Q: The target is a PadR family transcriptional regulator from a candidate division WOR-3 bacterium: MRDLENSYICFYNICAMRRRCGRFYHEMEGMGLKPGFILEGLILKLLAQEPMHGYEIFTRIEEYFSEIPSFRGLVMRGVGYRILRMMEEFGLIASEWDVSVGPARRVYKITEDGLKTLEAFINSLNTLKMTLEKILSFLNQEV

The starting binder is this nanobody: DVQLQASGGGSVQAGGSLRLSCVASQNVSSFLMMGWYRQVPGSQRERVALITGFIPIYAGSVEGRFTISRDNAKNSIYLQMNNLKPEDSAVYYCRAFDGDFYWGQGTQVTVSS

Predicted structure:
Amino acid sequence: MRDLENSYICFYNICAMRRRCGRFYHEMEGMGLKPGFILEGLILKLLAQEPMHGYEIFTRIEEYFSEIPSFRGLVMRGVGYRILRMMEEFGLIASEWDVSVGPARRVYKITEDGLKTLEAFINSLNTLKMTLEKILSFLNQEV
Amino acid sequence: DVQLQASGGGSVQAGGSLRLSCVASQNVSSFLMMGWYRQVPGSQRERVALITGFIPIYAGSVEGRFTISRDNAKNSIYLQMNNLKPEDSAVYYCRAFDGDFYWGQGTQVTVSS
């Protein structure tokens, strides 16, 4: 239990106690953009396309980022499932049991609030991108 | 051991304003999500406003009237409630998530017609 709490603290706050956070994690945190916030947006995007099981969600995220070594460890499955629980308790997603084939598994789906959050997430990242481009333009101008 | 302390409730006339505060025992920037819930006796707690990263999310019934914000210097989140209506009367609770969930104690808001 203490180790899980430390993992969550490292994942969301500071990675000082774990030392296994990827370079992307450190780079994003240095820019003030928490990896947990990124994972939340990626989960919402997948579920906006179709309902799916938690395993499928994390497998697809891991595969999409597989060619970027600095993203290694972005999805820690235990932390990922706690983020899904948080998203459900805050009403961004909903779930129900699928007992139709094989072992019972949760199927997650996006809610209307989840769709609004996804839109706001994308808009926030676009604003950050434009802001960084503006800052770089200023820094690169002739003096 | 995270503690959340909510305050700022009270009685106001319809159309009035109140500002709720929630002070955390750890840095509020460390939470992935924070927010406000409210509860009328005999009902379940309902979401009022959430903030995840920089993104506020509001219940439809309060959108345009309530504003959630974060103040890292005071280690707090706020709920500014404007144009209050009698149906906004409830006990308001702050909630946070940092890998575990936390609740603050409630603060009563009463809006008279």

Where does it sit?

A: On a mostly helical surface, where the target's hydrophobic Phe37, Met86 and Phe90 lie among charged residues such as Glu40, Arg82, Glu89 and Asp113. All three CDR loops and part of the framework make contact. The structures, and every verdict on stronger or weaker binding, are computed rather than measured. Numbering runs sequentially along each chain, without an antibody scheme. Each variant is built on the working design, the best one so far, and compared with it.

Q: What do Ser30Asp in CDR1 and Phe97Glu in CDR3 do?

A: They are predicted to weaken binding. The binder's Phe97 lies against target Arg82 and Met86, while its Ser30 only grazes target Asn13. The variant has no reliable pose, but a carboxylate is plausibly a poor substitute for an aromatic ring beside methionine.

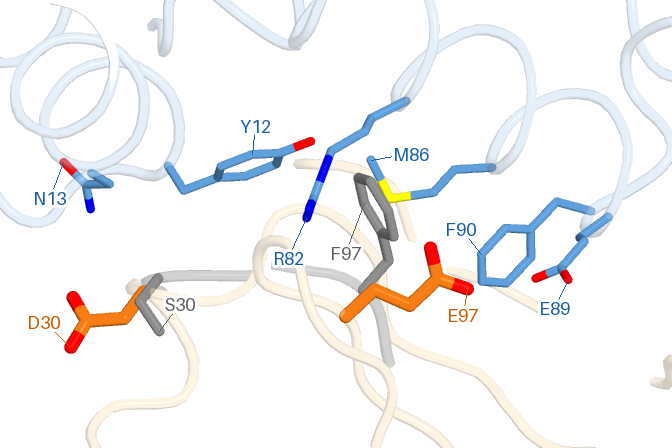
Phe97Glu and Ser30Asp near target Asn13, Arg82 and Met86, with old side chains gray, new ones orange and target residues blue. In every panel, a dashed line is a polar contact in that particular model; the discussion ignores those that don't recur across predictions.

Q: And Arg95Asp with Phe97Val, both in CDR3?

A: This pair is predicted to be deleterious. The binder's Arg95 forms a salt bridge with target Glu89, which aspartate might repel, and valine offers less packing surface than phenylalanine. Both explanations are inferences, as the variant cannot be placed with confidence.

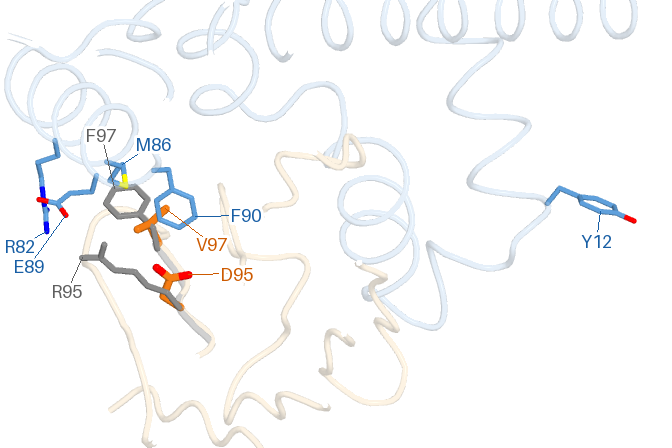
Phe97Val and Arg95Asp beside target Arg82, Met86 and Glu89.

Q: What about Phe31Leu in CDR1 with Arg95Val?

A: Weaker binding is predicted. The binder's Phe31 has no lasting target contact, so the likelier cost is that valine cannot pair with the charge of target Glu89. The new contacts are uncertain.

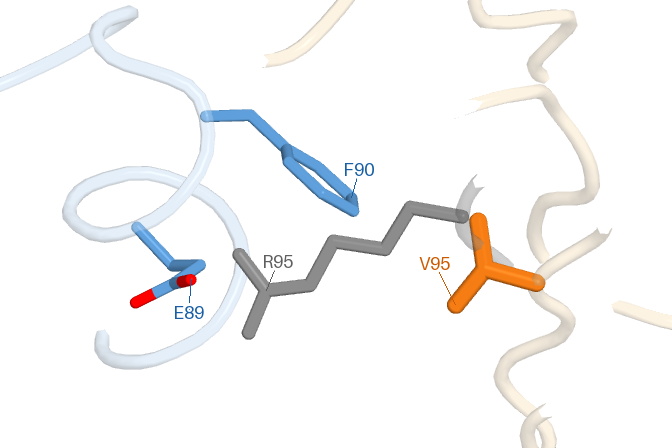
Arg95Val beside target Glu89 and Phe90.

Q: How do Thr52Trp and Gly53Phe in CDR2 fare?

A: They are predicted to weaken binding. The binder's Thr52 hydrogen-bonds to target Glu40, and its Gly53 brushes target Phe37. No dependable pose emerges, but two large rings may crowd this spot, and the threonine hydroxyl is gone.

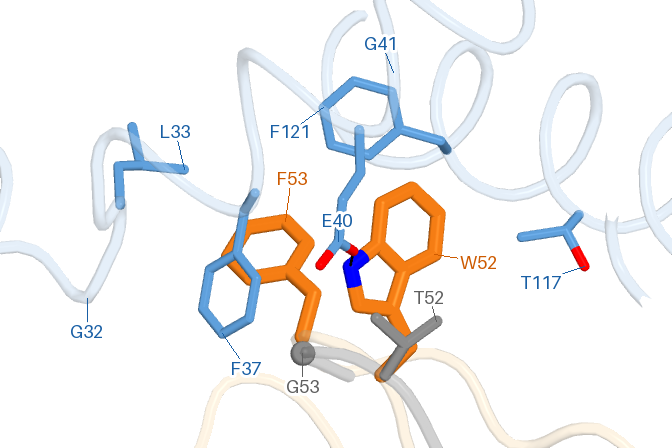
Thr52Trp and Gly53Phe near target Phe37, Glu40 and Phe121.

Q: What happens with Phe97Val and Asp100Gln in CDR3?

A: The prediction is deleterious, so the starting nanobody remains the working design. Both original residues engage target Arg82, the ring by packing and the aspartate through a salt bridge. Shrinking one and neutralizing the other could loosen that hold, though the variant's placement is unresolved.

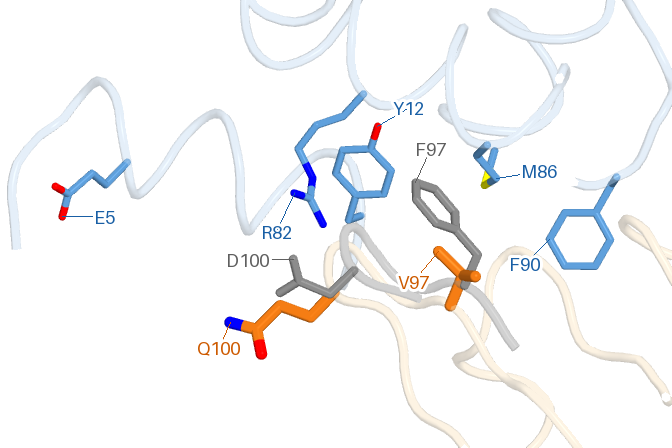
Phe97Val and Asp100Gln near target Arg82 and Met86.

Q: And Phe54Asn with Tyr58Asn in CDR2?

A: These are predicted to strengthen binding greatly, and both enter the working design. The binder's Phe54 only skims target Gly32 and Ser124, and Asn54 has no steady partner. Binder position 58 goes from no stable contact to brushing target Asp113 and Lys116.

Elsewhere, binder Leu50 gains packing against target Leu92 and binder Ile57 against target Lys116, while binder Arg47 stops packing against target Phe90. Replacing two little-used rings with small polar groups may let the loop settle better, but neither edit can be credited alone.

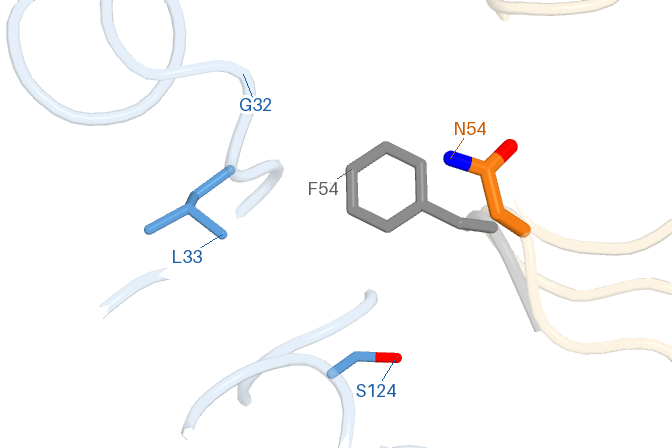
Phe54Asn near target Gly32, Leu33 and Ser124.

Q: What do Ser29Asp and Ser30Asn in CDR1 do?

A: They are predicted to be beneficial and are carried forward. Binder position 29 moves from light contact to a backbone hydrogen bond with target Lys34, whose positive charge should also suit aspartate. Binder position 30 trades a backbone hydrogen bond to target Asn13 for a graze of target Tyr12, and binder Leu32 now reaches target Ile83.

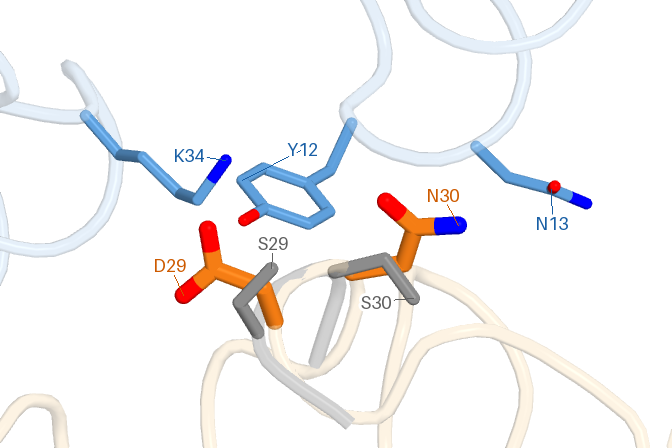
Ser29Asp and Ser30Asn beside target Tyr12, Asn13 and Lys34.

Q: How about Phe31Pro with Phe97Ile?

A: Much weaker binding is predicted. Binder residue 31 touches the target only lightly either way. The binder's Ile97 keeps target Met86 but leaves Arg82 for Glu89 and Phe90. The nanobody shifts, and its framework Tyr37 loses a hydrogen bond to the target's Glu89 backbone and packing against Phe90. The branched side chain or the rigid proline may force a poorer fit.

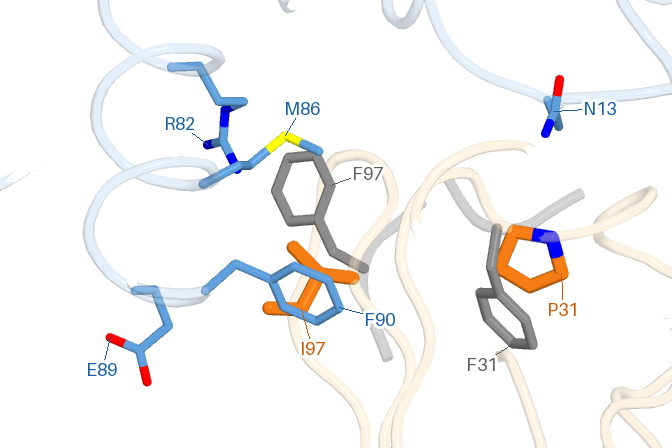
Phe97Ile and Phe31Pro near target Asn13, Arg82, Met86 and Glu89.

Q: And Ile57Thr in CDR2 with Asp98Tyr in CDR3?

A: This variant is predicted to be strongly deleterious. The binder's Ile57 rests across target Asp113, Lys116 and Thr117; threonine hydrogen-bonds to Thr117 but gives up Asp113. The binder's Asp98 skims target Tyr12 and Asn13, whereas tyrosine finds no steady partner. The hydrogen bond from binder Thr52 to target Glu40 also disappears. The new polar bond and some added packing nearby apparently fail to compensate.

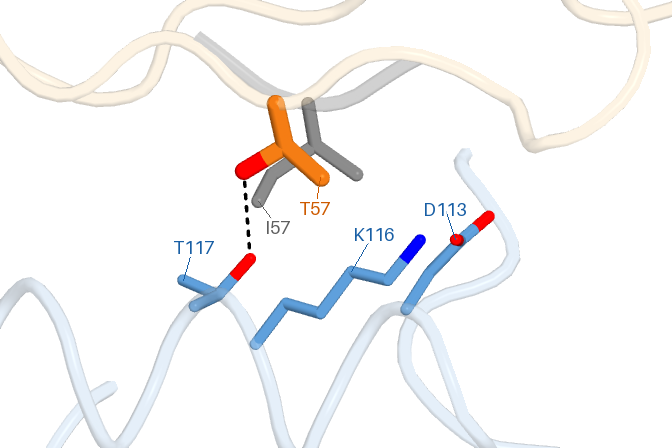
Ile57Thr beside target Asp113, Lys116 and Thr117.

Q: What about Pro56Lys in CDR2 and Tyr102His in CDR3?

A: They are predicted to strengthen binding, and the working design takes both. Neither position has a steady target contact before or after, so direct contacts do not explain it. However, binder Asn54 gains a hydrogen bond to target Ser124, and binder Leu32 and Ile55 gain packing against target Glu40 and Phe37, respectively. Removing proline's backbone constraint may help CDR2 adjust, though that edit is not isolated.

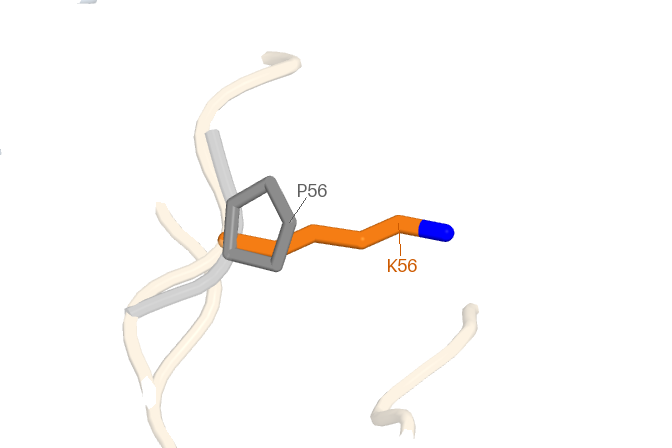
Pro56Lys, with no target residue close enough to be drawn.

Q: How do Ile57Leu and Phe97Arg fare?

A: Binding is predicted to weaken sharply. The binder's Leu57 keeps target Asp113 but loses Lys116 and Thr117, suggesting that shape matters as well as hydrophobicity. Its Arg97 forms a salt bridge with target Glu89 but approaches the like charge of target Arg85. The pose moves, and binder Gly99 loses its backbone hydrogen bond to target Arg82.

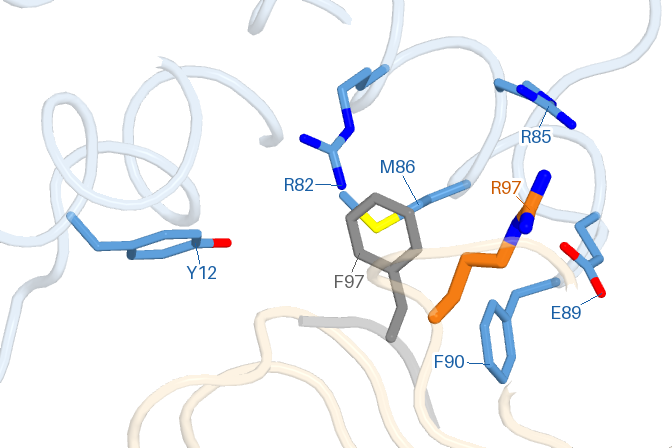
Phe97Arg among target Arg82, Arg85, Met86 and Glu89.

Q: And Leu32Pro in CDR1 with Phe97Leu?

A: They are predicted to be highly deleterious. The binder's Leu32 nestles among target Gly36, Phe37, Glu40, Ile83 and Met86, whereas proline lies against target Tyr12 instead. Binder Leu97 retains target Met86 but not Arg82, and the nanobody repositions. Both replacements are nonpolar, yet seem unable to fill the same spaces.

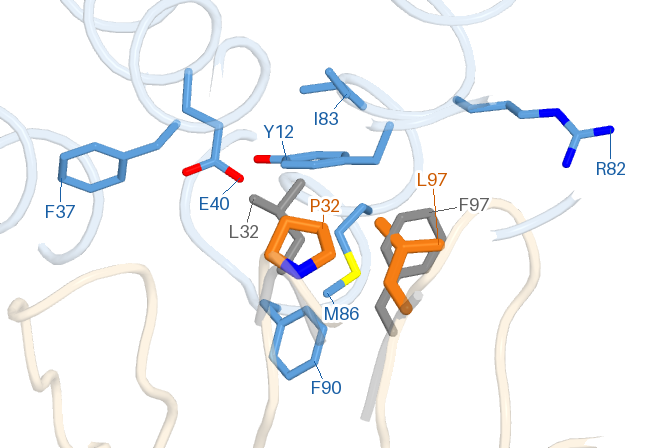
Leu32Pro and Phe97Leu near target Tyr12, Phe37, Arg82 and Met86.

Q: What if Asn30Ser and Lys56Pro restore two starting residues?

A: That is predicted to weaken binding, so the working design keeps Asn30 and Lys56. The only direct loss is a faint touch between binder Asn30 and target Asn13. But binder Leu32 loses target Glu40 and Ile83, and binder Asn54 loses its bond to target Ser124, which suggests an indirect effect through loop shape.

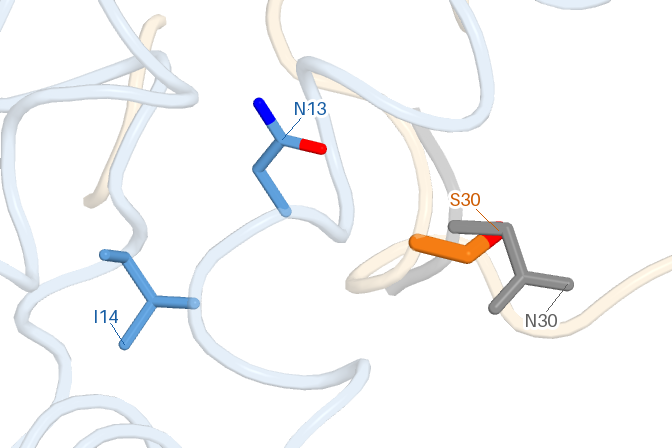
Asn30Ser near target Asn13 and Ile14.

Q: What do Phe31His and Phe97Ile do together?

A: They are predicted to weaken binding greatly. The binder's Phe31 merely brushes target Asn13, so removing its Phe97 ring from target Arg82 and Met86 is the likelier cause. There is no trustworthy pose to confirm that.

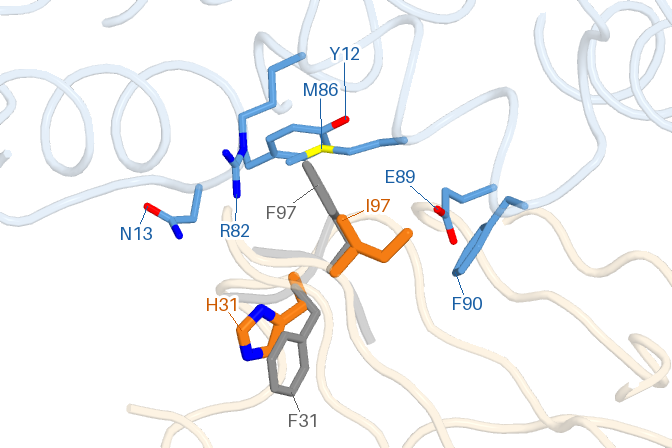
Phe97Ile and Phe31His near target Asn13, Arg82 and Met86.

Q: And Asp29Ala with Arg95Gly?

A: The predicted effect is strongly deleterious. In the working design, Asp29 and Arg95 form salt bridges with target Lys34 and Glu89, respectively. Alanine manages only a backbone hydrogen bond to that lysine, and glycine hardly reaches target Phe90, against which the arginine rests. Losing both charge pairs probably outweighs new packing between binder Trp103 and target Glu89.

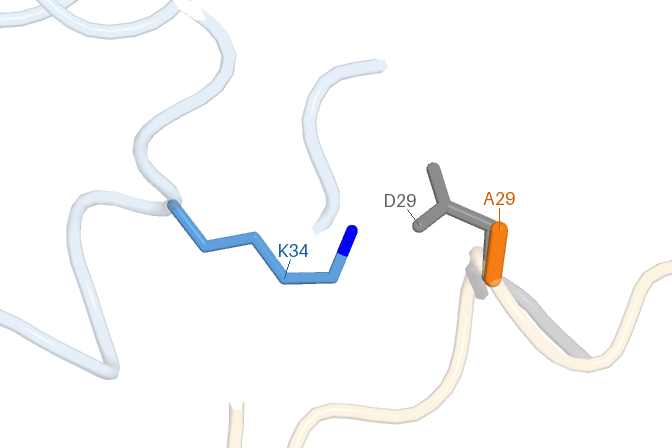
Asp29Ala beside target Lys34.

Q: How about Leu32Asn with Thr52Lys?

A: Far weaker binding is predicted. Both new residues engage target Glu40, asparagine by a hydrogen bond and lysine by a salt bridge that replaces threonine's hydrogen bond. Yet binder position 32 loses target Gly36, Ile83 and Met86, and the links from binder Asp29 to target Lys34 and binder Asn54 to target Ser124 break. Polar pairing here seems a poor trade for leucine's fit.

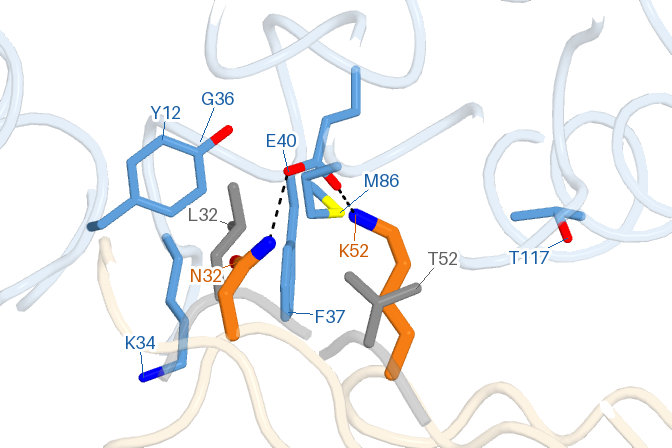
Leu32Asn and Thr52Lys near target Phe37, Glu40 and Met86.

Q: What happens with Gly53Ser and Phe97Met?

A: The pair is predicted to be very deleterious. Serine adds bulk where glycine skims target Phe37, and flexible methionine replaces a flat ring against target Arg82 and Met86. Either could disturb the fit, but the modelled pose is too uncertain to tell.

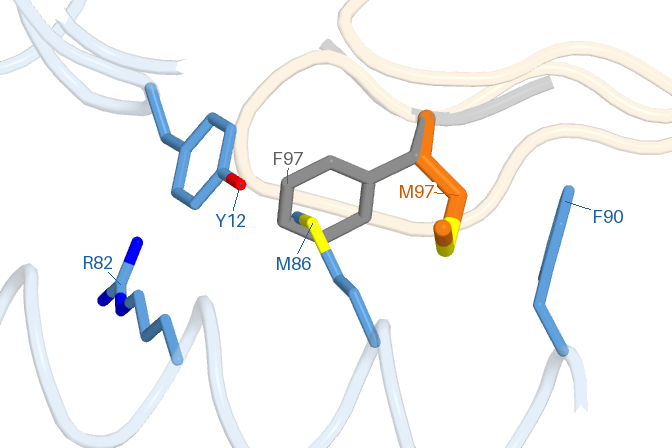
Phe97Met near target Tyr12, Arg82, Met86 and Phe90.

Q: Which design is best overall?

A: The working design carrying Ser29Asp, Ser30Asn, Phe54Asn, Pro56Lys, Tyr58Asn and Tyr102His. It is predicted to bind far more strongly than the start, with a confidently modelled interface. Its sequence is: DVQLQASGGGSVQAGGSLRLSCVASQNVDNFLMMGWYRQVPGSQRERVALITGNIKINAGSVEGRFTISRDNAKNSIYLQMNNLKPEDSAVYYCRAFDGDFHWGQGTQVTVSS

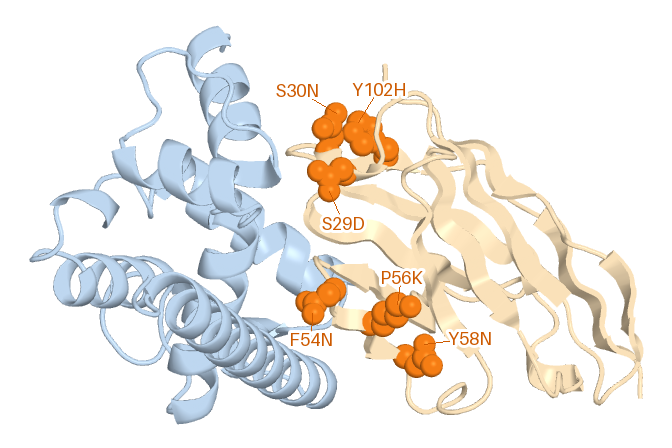
The whole final complex, with the target pale blue, the binder pale orange and side chains that differ from the start as orange spheres.

Q: So what does this target want from a binder?

A: The predictions favor a hydrophobic core over the target's Phe37, Met86 and Phe90, supplied by binder Leu32, Met33, Leu50, Phe97 and Phe101. The binder's Ile55 and Ile57 extend that packing along the target helix spanning Asp113 to Phe121.

Around the core, they favor complementary charges: binder Asp29, Arg47, Arg95 and Asp100 facing target Lys34, Asp113, Glu89 and Arg82, respectively. Hydrogen bonds join binder Tyr37, Thr52 and Asn54 to the target's Glu89 backbone, Glu40 and Ser124. The predicted gains come from polar residues at the binder's margins, often accompanied by better contacts for their neighbors.

Because edits come in pairs, individual effects remain inferences. Still, every variant replacing binder Phe97 or Arg95 is predicted to bind more weakly. The predictions also argue against replacing the binder's Leu32 or Ile57, enlarging its Thr52 or Gly53, or giving up well-fitted packing for a new hydrogen bond or salt bridge.